# Designing an antibody Fv against a PadR family regulator

The target is a PadR family transcriptional regulator from Alphaproteobacteria, its residues written without a prefix: MLRNRKLSNPSRIILAAMLGRRSEWPHGYELSKATGVGFGTLYPLLMRLEERGFLEARWLESSDGGRPPRHAYRLTNAGVELARVNPPDETRRPASNAIGMTS

The starting Fv, numbered sequentially along its heavy (H:) and light (L:) chains, is: VH: EVQLQQSGTVLARPGTSVKMSCKASGYTFKNFWYHWVKQRPGQGLEWIGSIFPALGATNYKQKFKGKAKLTAVTSASTAYMEVNSLTNEDSAVYYCTRGNGNRSLLYWGQGTLVTVSA VL: DIQMTQTTSSLSASLGDRVTIGCRASQDVSKYLNWYQQKPDGAVRLLIYYANKLQSGVPSRFSGSGSGTHFSLTISNLEQEDIGTYFCHQDDSDPHTFGSGTKLEIK

This is the structural model for those sequences.
């Protein structure tokens, strides 16, 4: 099935932020700040993107001892292409006429 | 409609600083990379750097690190660039431009002319 | 830094002509190459992205081709409004870099 499933806006924001810094490995907490979503929503999004081959994850060992390793993420080539065609939503809520409509 | 409105012409003396603005309208400001591009009179385009307002994350071309400072105020939907220690080499038009979730530069401001003279 | 070379700095053509503007990258940039038009008043717009994809709202007489290190922009059926300077731009790696530009004049 060729699914043209719309990516969530948080997913689109994640892709956009990472696309502007393709050679860097942002941690999940940086992406949480950018998207405004909590970790309970963010990590499933990141994991799904990784499982689909759009992100790769790298473990960073804790320098403080006792802390678990942290995932840092980077776009794969497939992820770069996904990002290019799925920009963040540009729409502000329409003026007062949006009362009868979602969003 | 997406629009980027830049601040007006600046006449400056050497050794001073200039801070120019790029106000975005018609969309959600904070979730895009904004780029700044320099063009000296009769010359081509030179990329300075970029900022992602939601993070405050920046990238700079090496020669502009410490020379240009990119900031953004999300509540004002405005990106800023400050260029310090002005010299004649800083006389240029400076463009603000935004990508569309990718790295191509889709929307362009009208440019800010900076003239540095003694 | 990746150097972008446009060997033709200016060219003059007649209305209705077909012109081709070249651009060469100092290293492989895949298809991460874009073309911009700068009008005489300074306004800049994106024409072509990803080497050969036409930006929405740009006339179909503009086309792009190439990949890797050699790229071209073709303007068919030249119109008066096509006066301006054309820049290539690689977005594969930072820093972003532009060609020096090709100024197009109508005879």

None of these binders has been made or assayed, so every structure and binding effect is a prediction.

## Trial 1

What happens when H:N59→Y puts an aromatic ring in CDR-H2? The design becomes far less likely to bind, by the model. H:N59 hydrogen-bonds to the backbone of target G20, and the bulkier tyrosine may not fit there. That is an inference, since the variant has no reliable pose. The starting design remains the current lead.

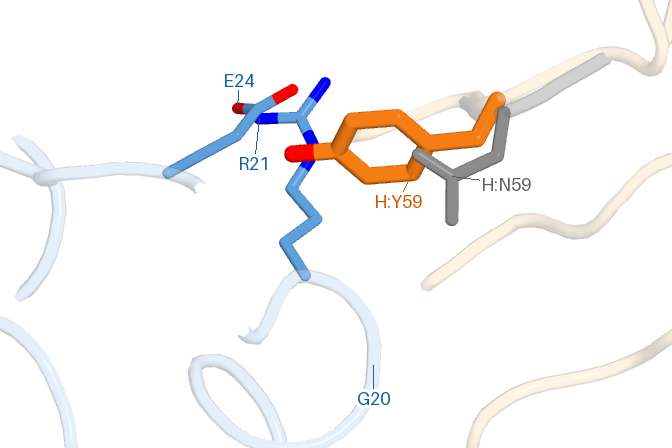
H:N59→Y is laid onto the earlier pose near target G20, R21 and E24, with the old side chain gray, the new one orange and the target's residues blue. Only one of the repeated predictions is pictured each time, with dashes for its possible hydrogen bonds; the discussion ignores those that don't recur across predictions.

## Trial 2

How does H:W33→L + H:F52→Y + H:N102→R fare? It is predicted to destabilize the complex greatly. In the current lead, H:W33 hydrogen-bonds to the backbone of target A16 and lies against A17, G20 and R21, while H:F52 covers A16 and A17 and H:N102 meets R84. Leucine cannot supply the indole's hydrogen bond, but with three swaps and no dependable structure, the cause stays open.

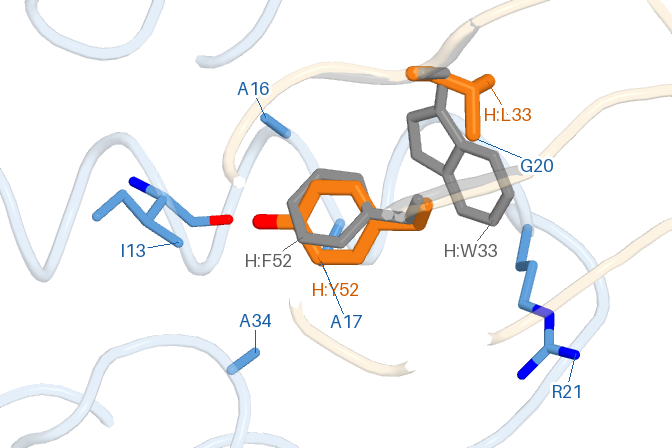
H:W33→L and H:F52→Y are overlaid on the earlier pose beside target A16, A17, G20 and R21.

## Trial 3

Does one extra methylene, H:N59→Q, matter? Yes, the model finds the variant less likely to bind. Glutamine rests against target R21 and gives up the hydrogen bond to the G20 backbone. Since the amide group is the same, side-chain length probably decides whether that bond forms. H:N59 stays.

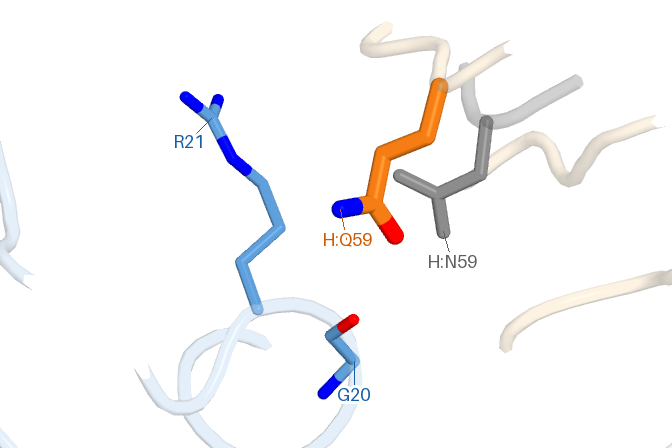
H:N59→Q is shown with target G20 and R21.

## Trial 4

What comes of H:N100→Y + L:Q55→H + L:D92→S? Binding becomes much less likely, by the model. Beforehand, H:N100 touches target P87, L:Q55 has no consistent contact, and L:D92 holds R22 through a salt bridge and a backbone hydrogen bond. Serine lacks the charge for that bridge, but the variant cannot be placed with confidence, and no single swap can be blamed.

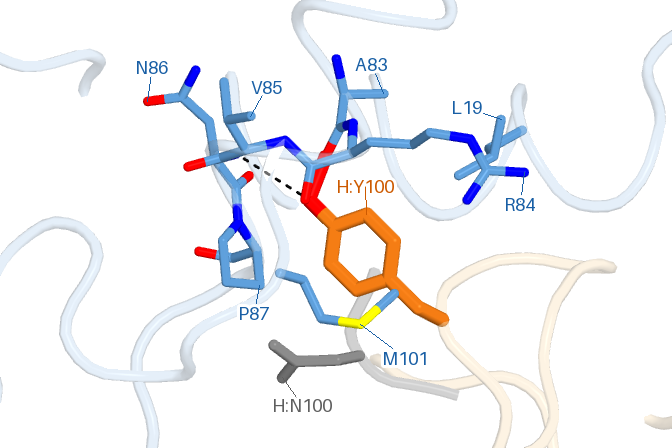
H:N100→Y appears near target R84, V85 and P87.

## Trial 5

What does H:N31→Y do in CDR-H1? It is predicted to stabilize the complex, and the variant becomes the current lead. Asparagine touches target I13 and P88, whereas tyrosine here touches I13. A ring may cover that hydrophobic side chain better than a small amide does. The contacts alone do not explain the gain, however, as H:F52 loses A16 and H:R103 loses its hydrogen bond to G20.

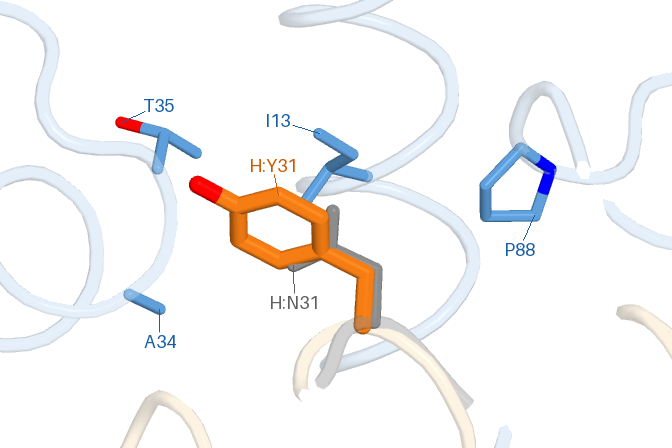
H:N31→Y is drawn with target I13, A34, T35 and P88.

## Trial 6

How does the neighboring position respond to H:F32→V? The swap is predicted to destabilize the complex and is dropped. Phenylalanine lies against target P88 and E90, while valine makes no lasting contact. The pose shifts, and although H:Y31 gains P88 and H:F52 regains A16, the salt bridge from H:R98 to E90 is among the losses. The ring's reach seems to help hold this target loop against the antibody.

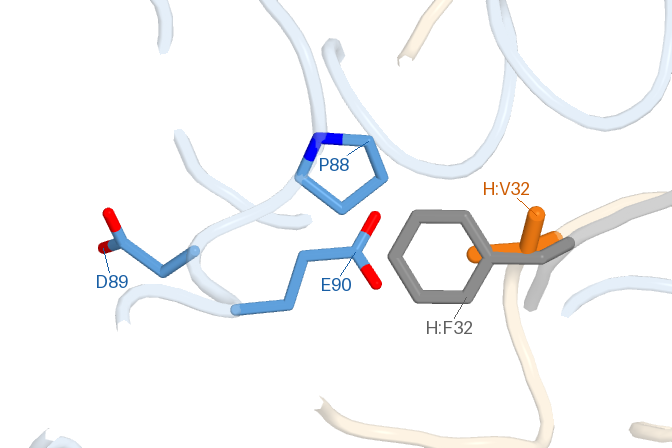
H:F32→V is shown beside target P88, D89 and E90.

## Trial 7

What if H:N102→D places a negative charge near target R84? By the model, the design is about as likely to bind as before. Aspartate leans on R84 just as asparagine does, without forming a salt bridge, and contacts elsewhere are both gained and lost. Nearby opposite charges do not necessarily pair. The current lead keeps H:N102.

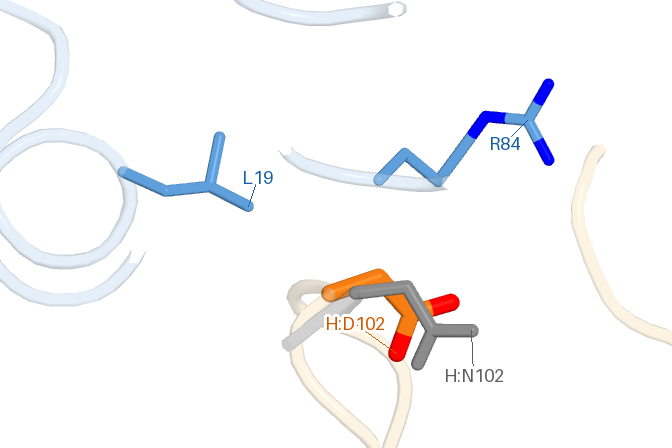
H:N102→D appears with target L19 and R84.

## Trial 8

Which way does H:Y31→R + H:T58→P move the design? The pair makes it less likely to bind, by the model. H:R31 keeps the contact with target I13 and adds a hydrogen bond to the T35 backbone. H:P58 makes a backbone hydrogen bond to R21, which threonine only grazes. These added bonds do not explain the decline, which might reflect the lost ring or proline's constraint on the loop.

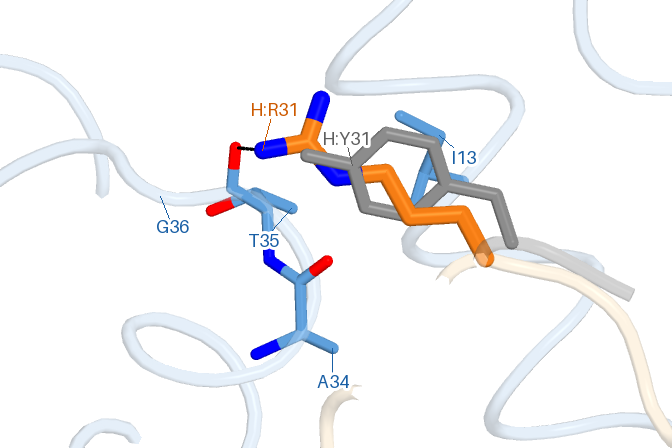
H:Y31→R is drawn near target I13, A34, T35 and G36.

## Trial 9

What follows from H:F52→L + H:A57→G + H:N102→R? A large destabilization is predicted, and no trustworthy pose emerges. The original residues touch target A17, R21 and R84, respectively. Two swaps trim packing surface, and the third may bring positive charge close to R84. Both sets containing H:N102→R fare badly, but both also alter H:F52, so the effects cannot be separated.

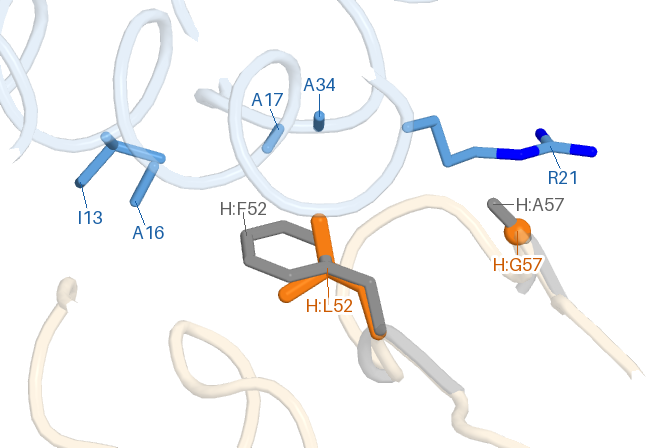
H:F52→L and H:A57→G are superimposed on the earlier pose near target A16, A17, R21 and A34.

## Trial 10

What is the effect of removing a charge with L:D92→N? The predicted stability of the complex is essentially unchanged. Asparagine loses the salt bridge to target R22 but keeps the hydrogen bond made through its own backbone. The bridge therefore appears to add little, as is common for charge pairs exposed to water. The current lead stays as it is.

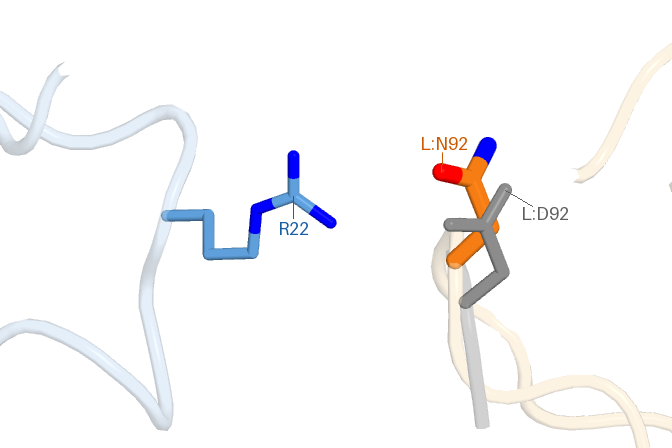
L:D92→N is shown with target R22.

## Trial 11

How does CDR-H3 take H:R103→Y? The design is more likely to bind, by the model, and becomes the current lead. Arginine touches target L19 and hydrogen-bonds to its backbone, but sits close to the positive charges of R22 and R84. Tyrosine gives up that bond and lies against L19 and R84. Relief from charge repulsion, together with the ring's packing, probably outweighs the lost bond.

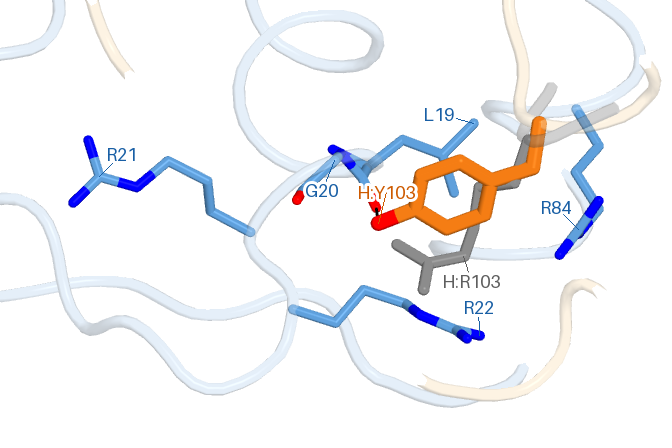
H:R103→Y appears among target L19, R22 and R84.

## Trial 12

What does H:L55→P + H:N59→L do to the complex? The pair is predicted to destabilize it severely, leaving no reliable pose. In the current lead, H:L55 rests on target A34 and H:N59 bonds to the G20 backbone. Leucine's side chain cannot make that bond, which fits the other losses at H:N59, though proline could also distort CDR-H2.

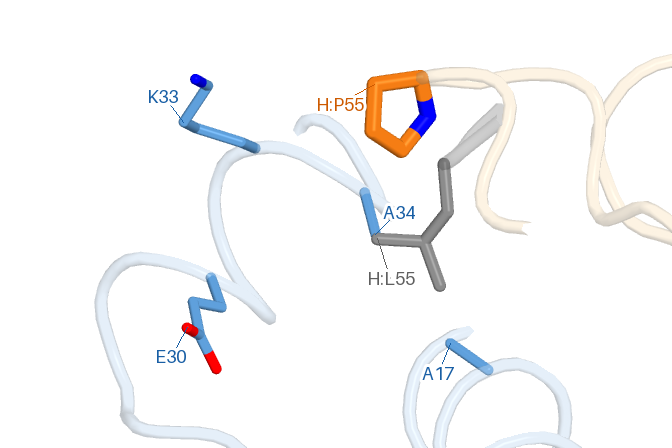
H:L55→P is drawn with target A17, E30, K33 and A34.

## Trial 13

Where does H:Y27→R + H:Y31→L + H:A54→G leave the design? It is far less likely to bind, by the model. H:R27 loses the tyrosine's contact with target E90. In the current lead, H:Y31 now touches I13, T35 and P88 and hydrogen-bonds to the T35 backbone, while leucine keeps only the packing on I13 and T35. H:G54, like alanine, merely brushes A34. The two lost rings are plausible causes, though neither is isolated.

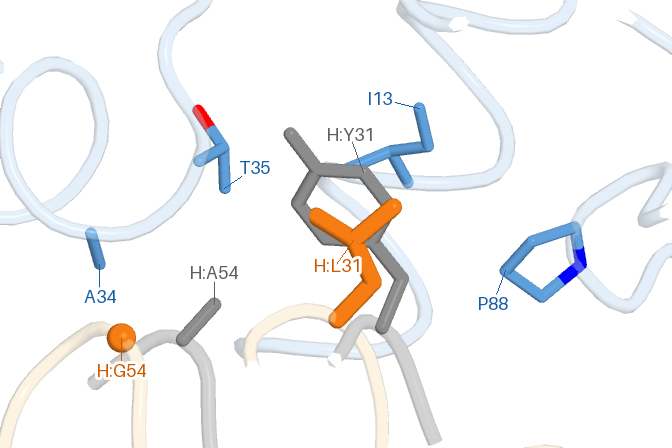
H:Y31→L and H:A54→G are shown near target I13, A34, T35 and P88.

## Trial 14

Does H:Y27→H alone make a difference? Hardly, as it is predicted neither to stabilize nor to destabilize the complex appreciably. Histidine only skims target E90, where tyrosine packs against it, and L:Y50 loses its contact with E81. Close packing by H:Y27 thus seems dispensable, although the current lead retains it.

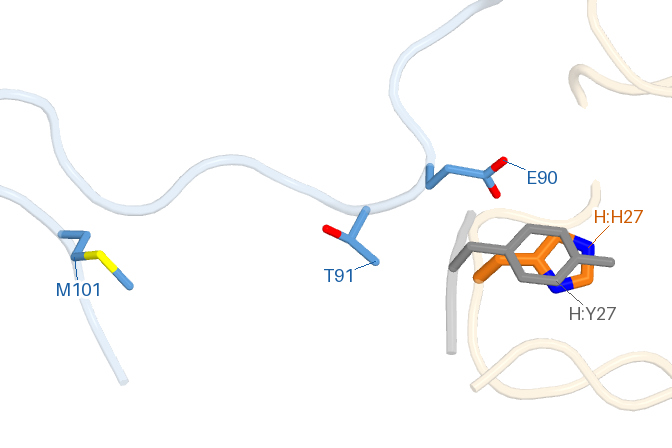
H:Y27→H appears beside target E90, T91 and M101.

## Trial 15

What about H:L55→I + L:Y32→V, one swap in each chain? Together they are predicted to destabilize the complex. H:I55 keeps target A34 and adds K33. L:Y32 lies against V80 and R84 and hydrogen-bonds to E81, whereas valine scarcely reaches R84. The lost tyrosine is the likelier cause, even though H:Y103 picks up a hydrogen bond to E81. Neither swap is kept.

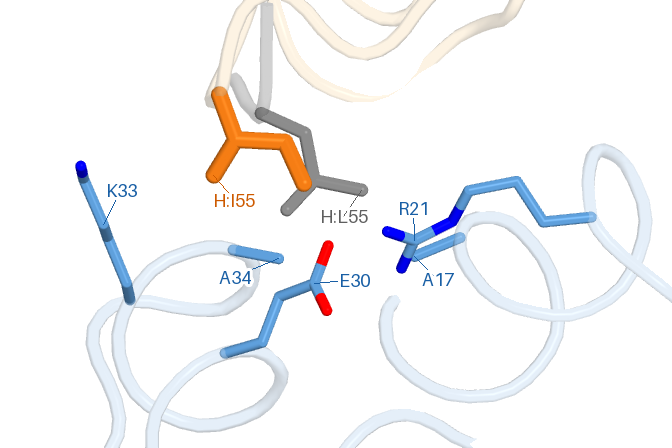
H:L55→I is drawn near target E30, K33 and A34.

## Trial 16

How does H:Y31→N + H:N102→Y + H:Y103→K compare with the current lead? The model rates it less likely to bind. H:N31 retains only target I13, and H:K103 loses the ring's contacts with L19 and R84. H:Y102 trades the asparagine's contact with L19 for packing on R84 and V85 and a hydrogen bond to E81. Removing two tyrosines that each helped alone probably outweighs anything the new one offers.

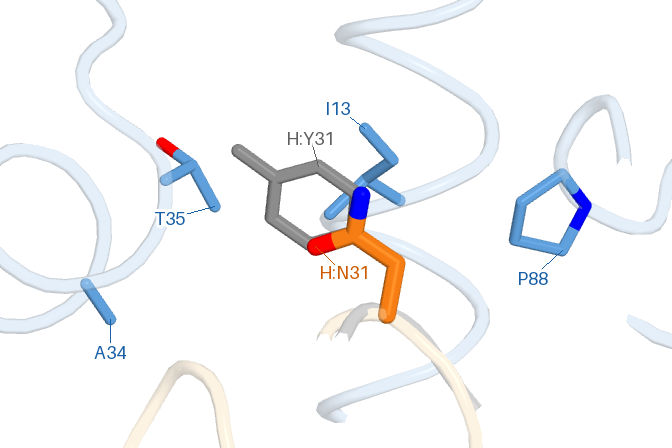
H:Y31→N is shown with target I13, A34, T35 and P88.

## Trial 17

What results from H:G101→N + H:N102→Y + L:D92→N? The set is predicted to stabilize the complex, and all three swaps enter the current lead. Where glycine only grazes target L19 and P87, H:N101 packs against both, reaches A16 and hydrogen-bonds to the A83 backbone. H:Y102 covers G20 as well as L19, L:N92 keeps the backbone bond to R22, and H:Y103 gains a hydrogen bond to R22. Since L:D92→N alone is neutral in trial 10, the fuller CDR-H3 probably supplies the gain, though its two swaps cannot be told apart.

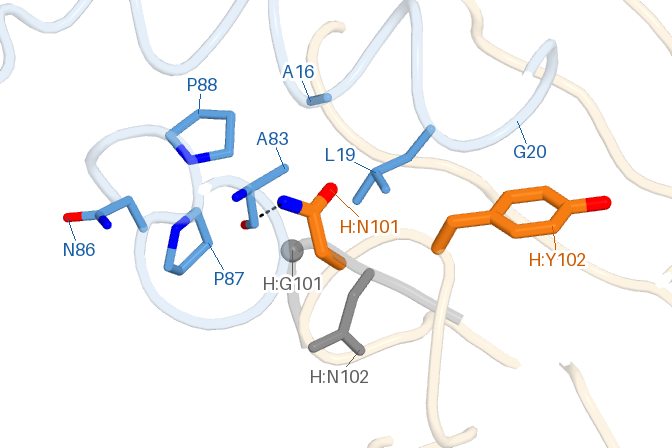
H:G101→N and H:N102→Y appear among target A16, L19, G20, A83 and P87.

## Trial 18

What does H:N100→F + L:H96→L change? The design becomes more likely to bind, by the model, and both swaps are kept. H:N100 has only glancing contact with target R84 and P87, while phenylalanine settles against the nonpolar V85 and P87. Nearby, H:N101 loses A16 but gains packing on R84 and a hydrogen bond to its backbone. Neither L:H96 nor L:L96 steadily touches the target, so the ring is the likelier contributor, although an indirect light-chain effect is possible.

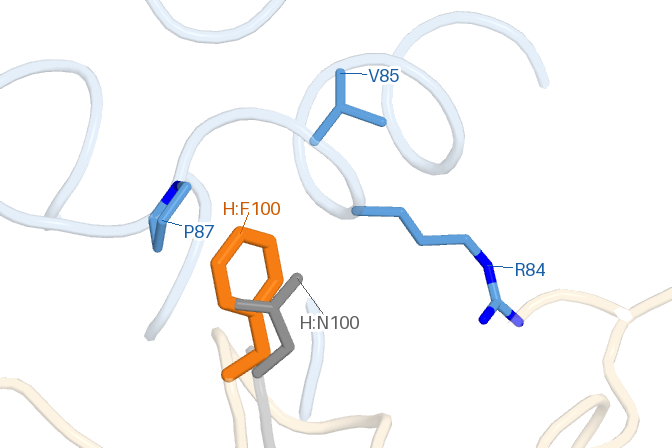
H:N100→F is drawn with target R84, V85 and P87.

## What this target wants from a binder

The best design comes from trial 18 and carries H:N31→Y + H:N100→F + H:G101→N + H:N102→Y + H:R103→Y + L:D92→N + L:H96→L. By the model, it is far more likely to bind than the starting Fv.

Its sequence is: VH: EVQLQQSGTVLARPGTSVKMSCKASGYTFKYFWYHWVKQRPGQGLEWIGSIFPALGATNYKQKFKGKAKLTAVTSASTAYMEVNSLTNEDSAVYYCTRGFNYYSLLYWGQGTLVTVSA VL: DIQMTQTTSSLSASLGDRVTIGCRASQDVSKYLNWYQQKPDGAVRLLIYYANKLQSGVPSRFSGSGSGTHFSLTISNLEQEDIGTYFCHQDNSDPLTFGSGTKLEIK

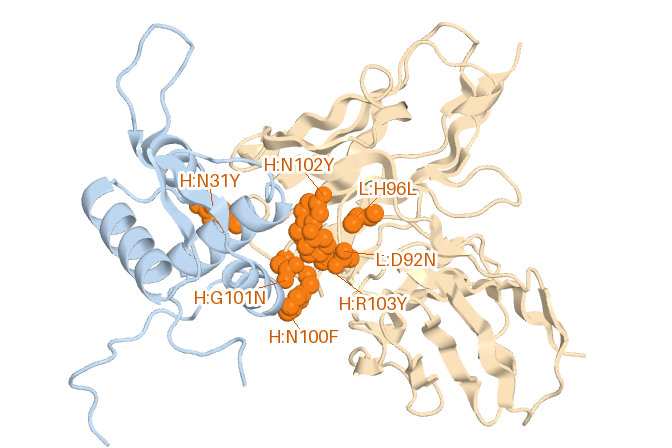
The whole final complex shows the target in pale blue and the binder in pale orange, with side chains that differ from the start as orange spheres.

The predictions favor an interface rich in aromatic rings. Single swaps support H:Y31 on target I13, H:F32 on P88 and E90, and H:Y103 against L19 and R84. Combined swaps suggest, less firmly, H:W33 and H:F52 over A16 and A17, H:F100 on V85 and P87, H:Y102 on L19 and G20, and L:Y32 at E81 and R84.

Among the rings, the model favors short amides that reach the target's backbone: H:N59 at G20 and, probably, H:N101 at A83 and R84. The best design also retains H:L55 against K33 and A34, and holds E90 through the backbone of H:T28 and a salt bridge from H:R98. There is some freedom at H:Y27, which tolerates histidine, and at L:N92, where aspartate fares about the same.

The predictions argue against lengthening H:N59, exchanging the central rings for smaller aliphatic side chains, and placing positive charge in CDR-H3 near target R22 and R84. Beside those arginines they favor neutral side chains that pack and hydrogen-bond, while negative charge brings no clear benefit at the two positions where it is varied alone.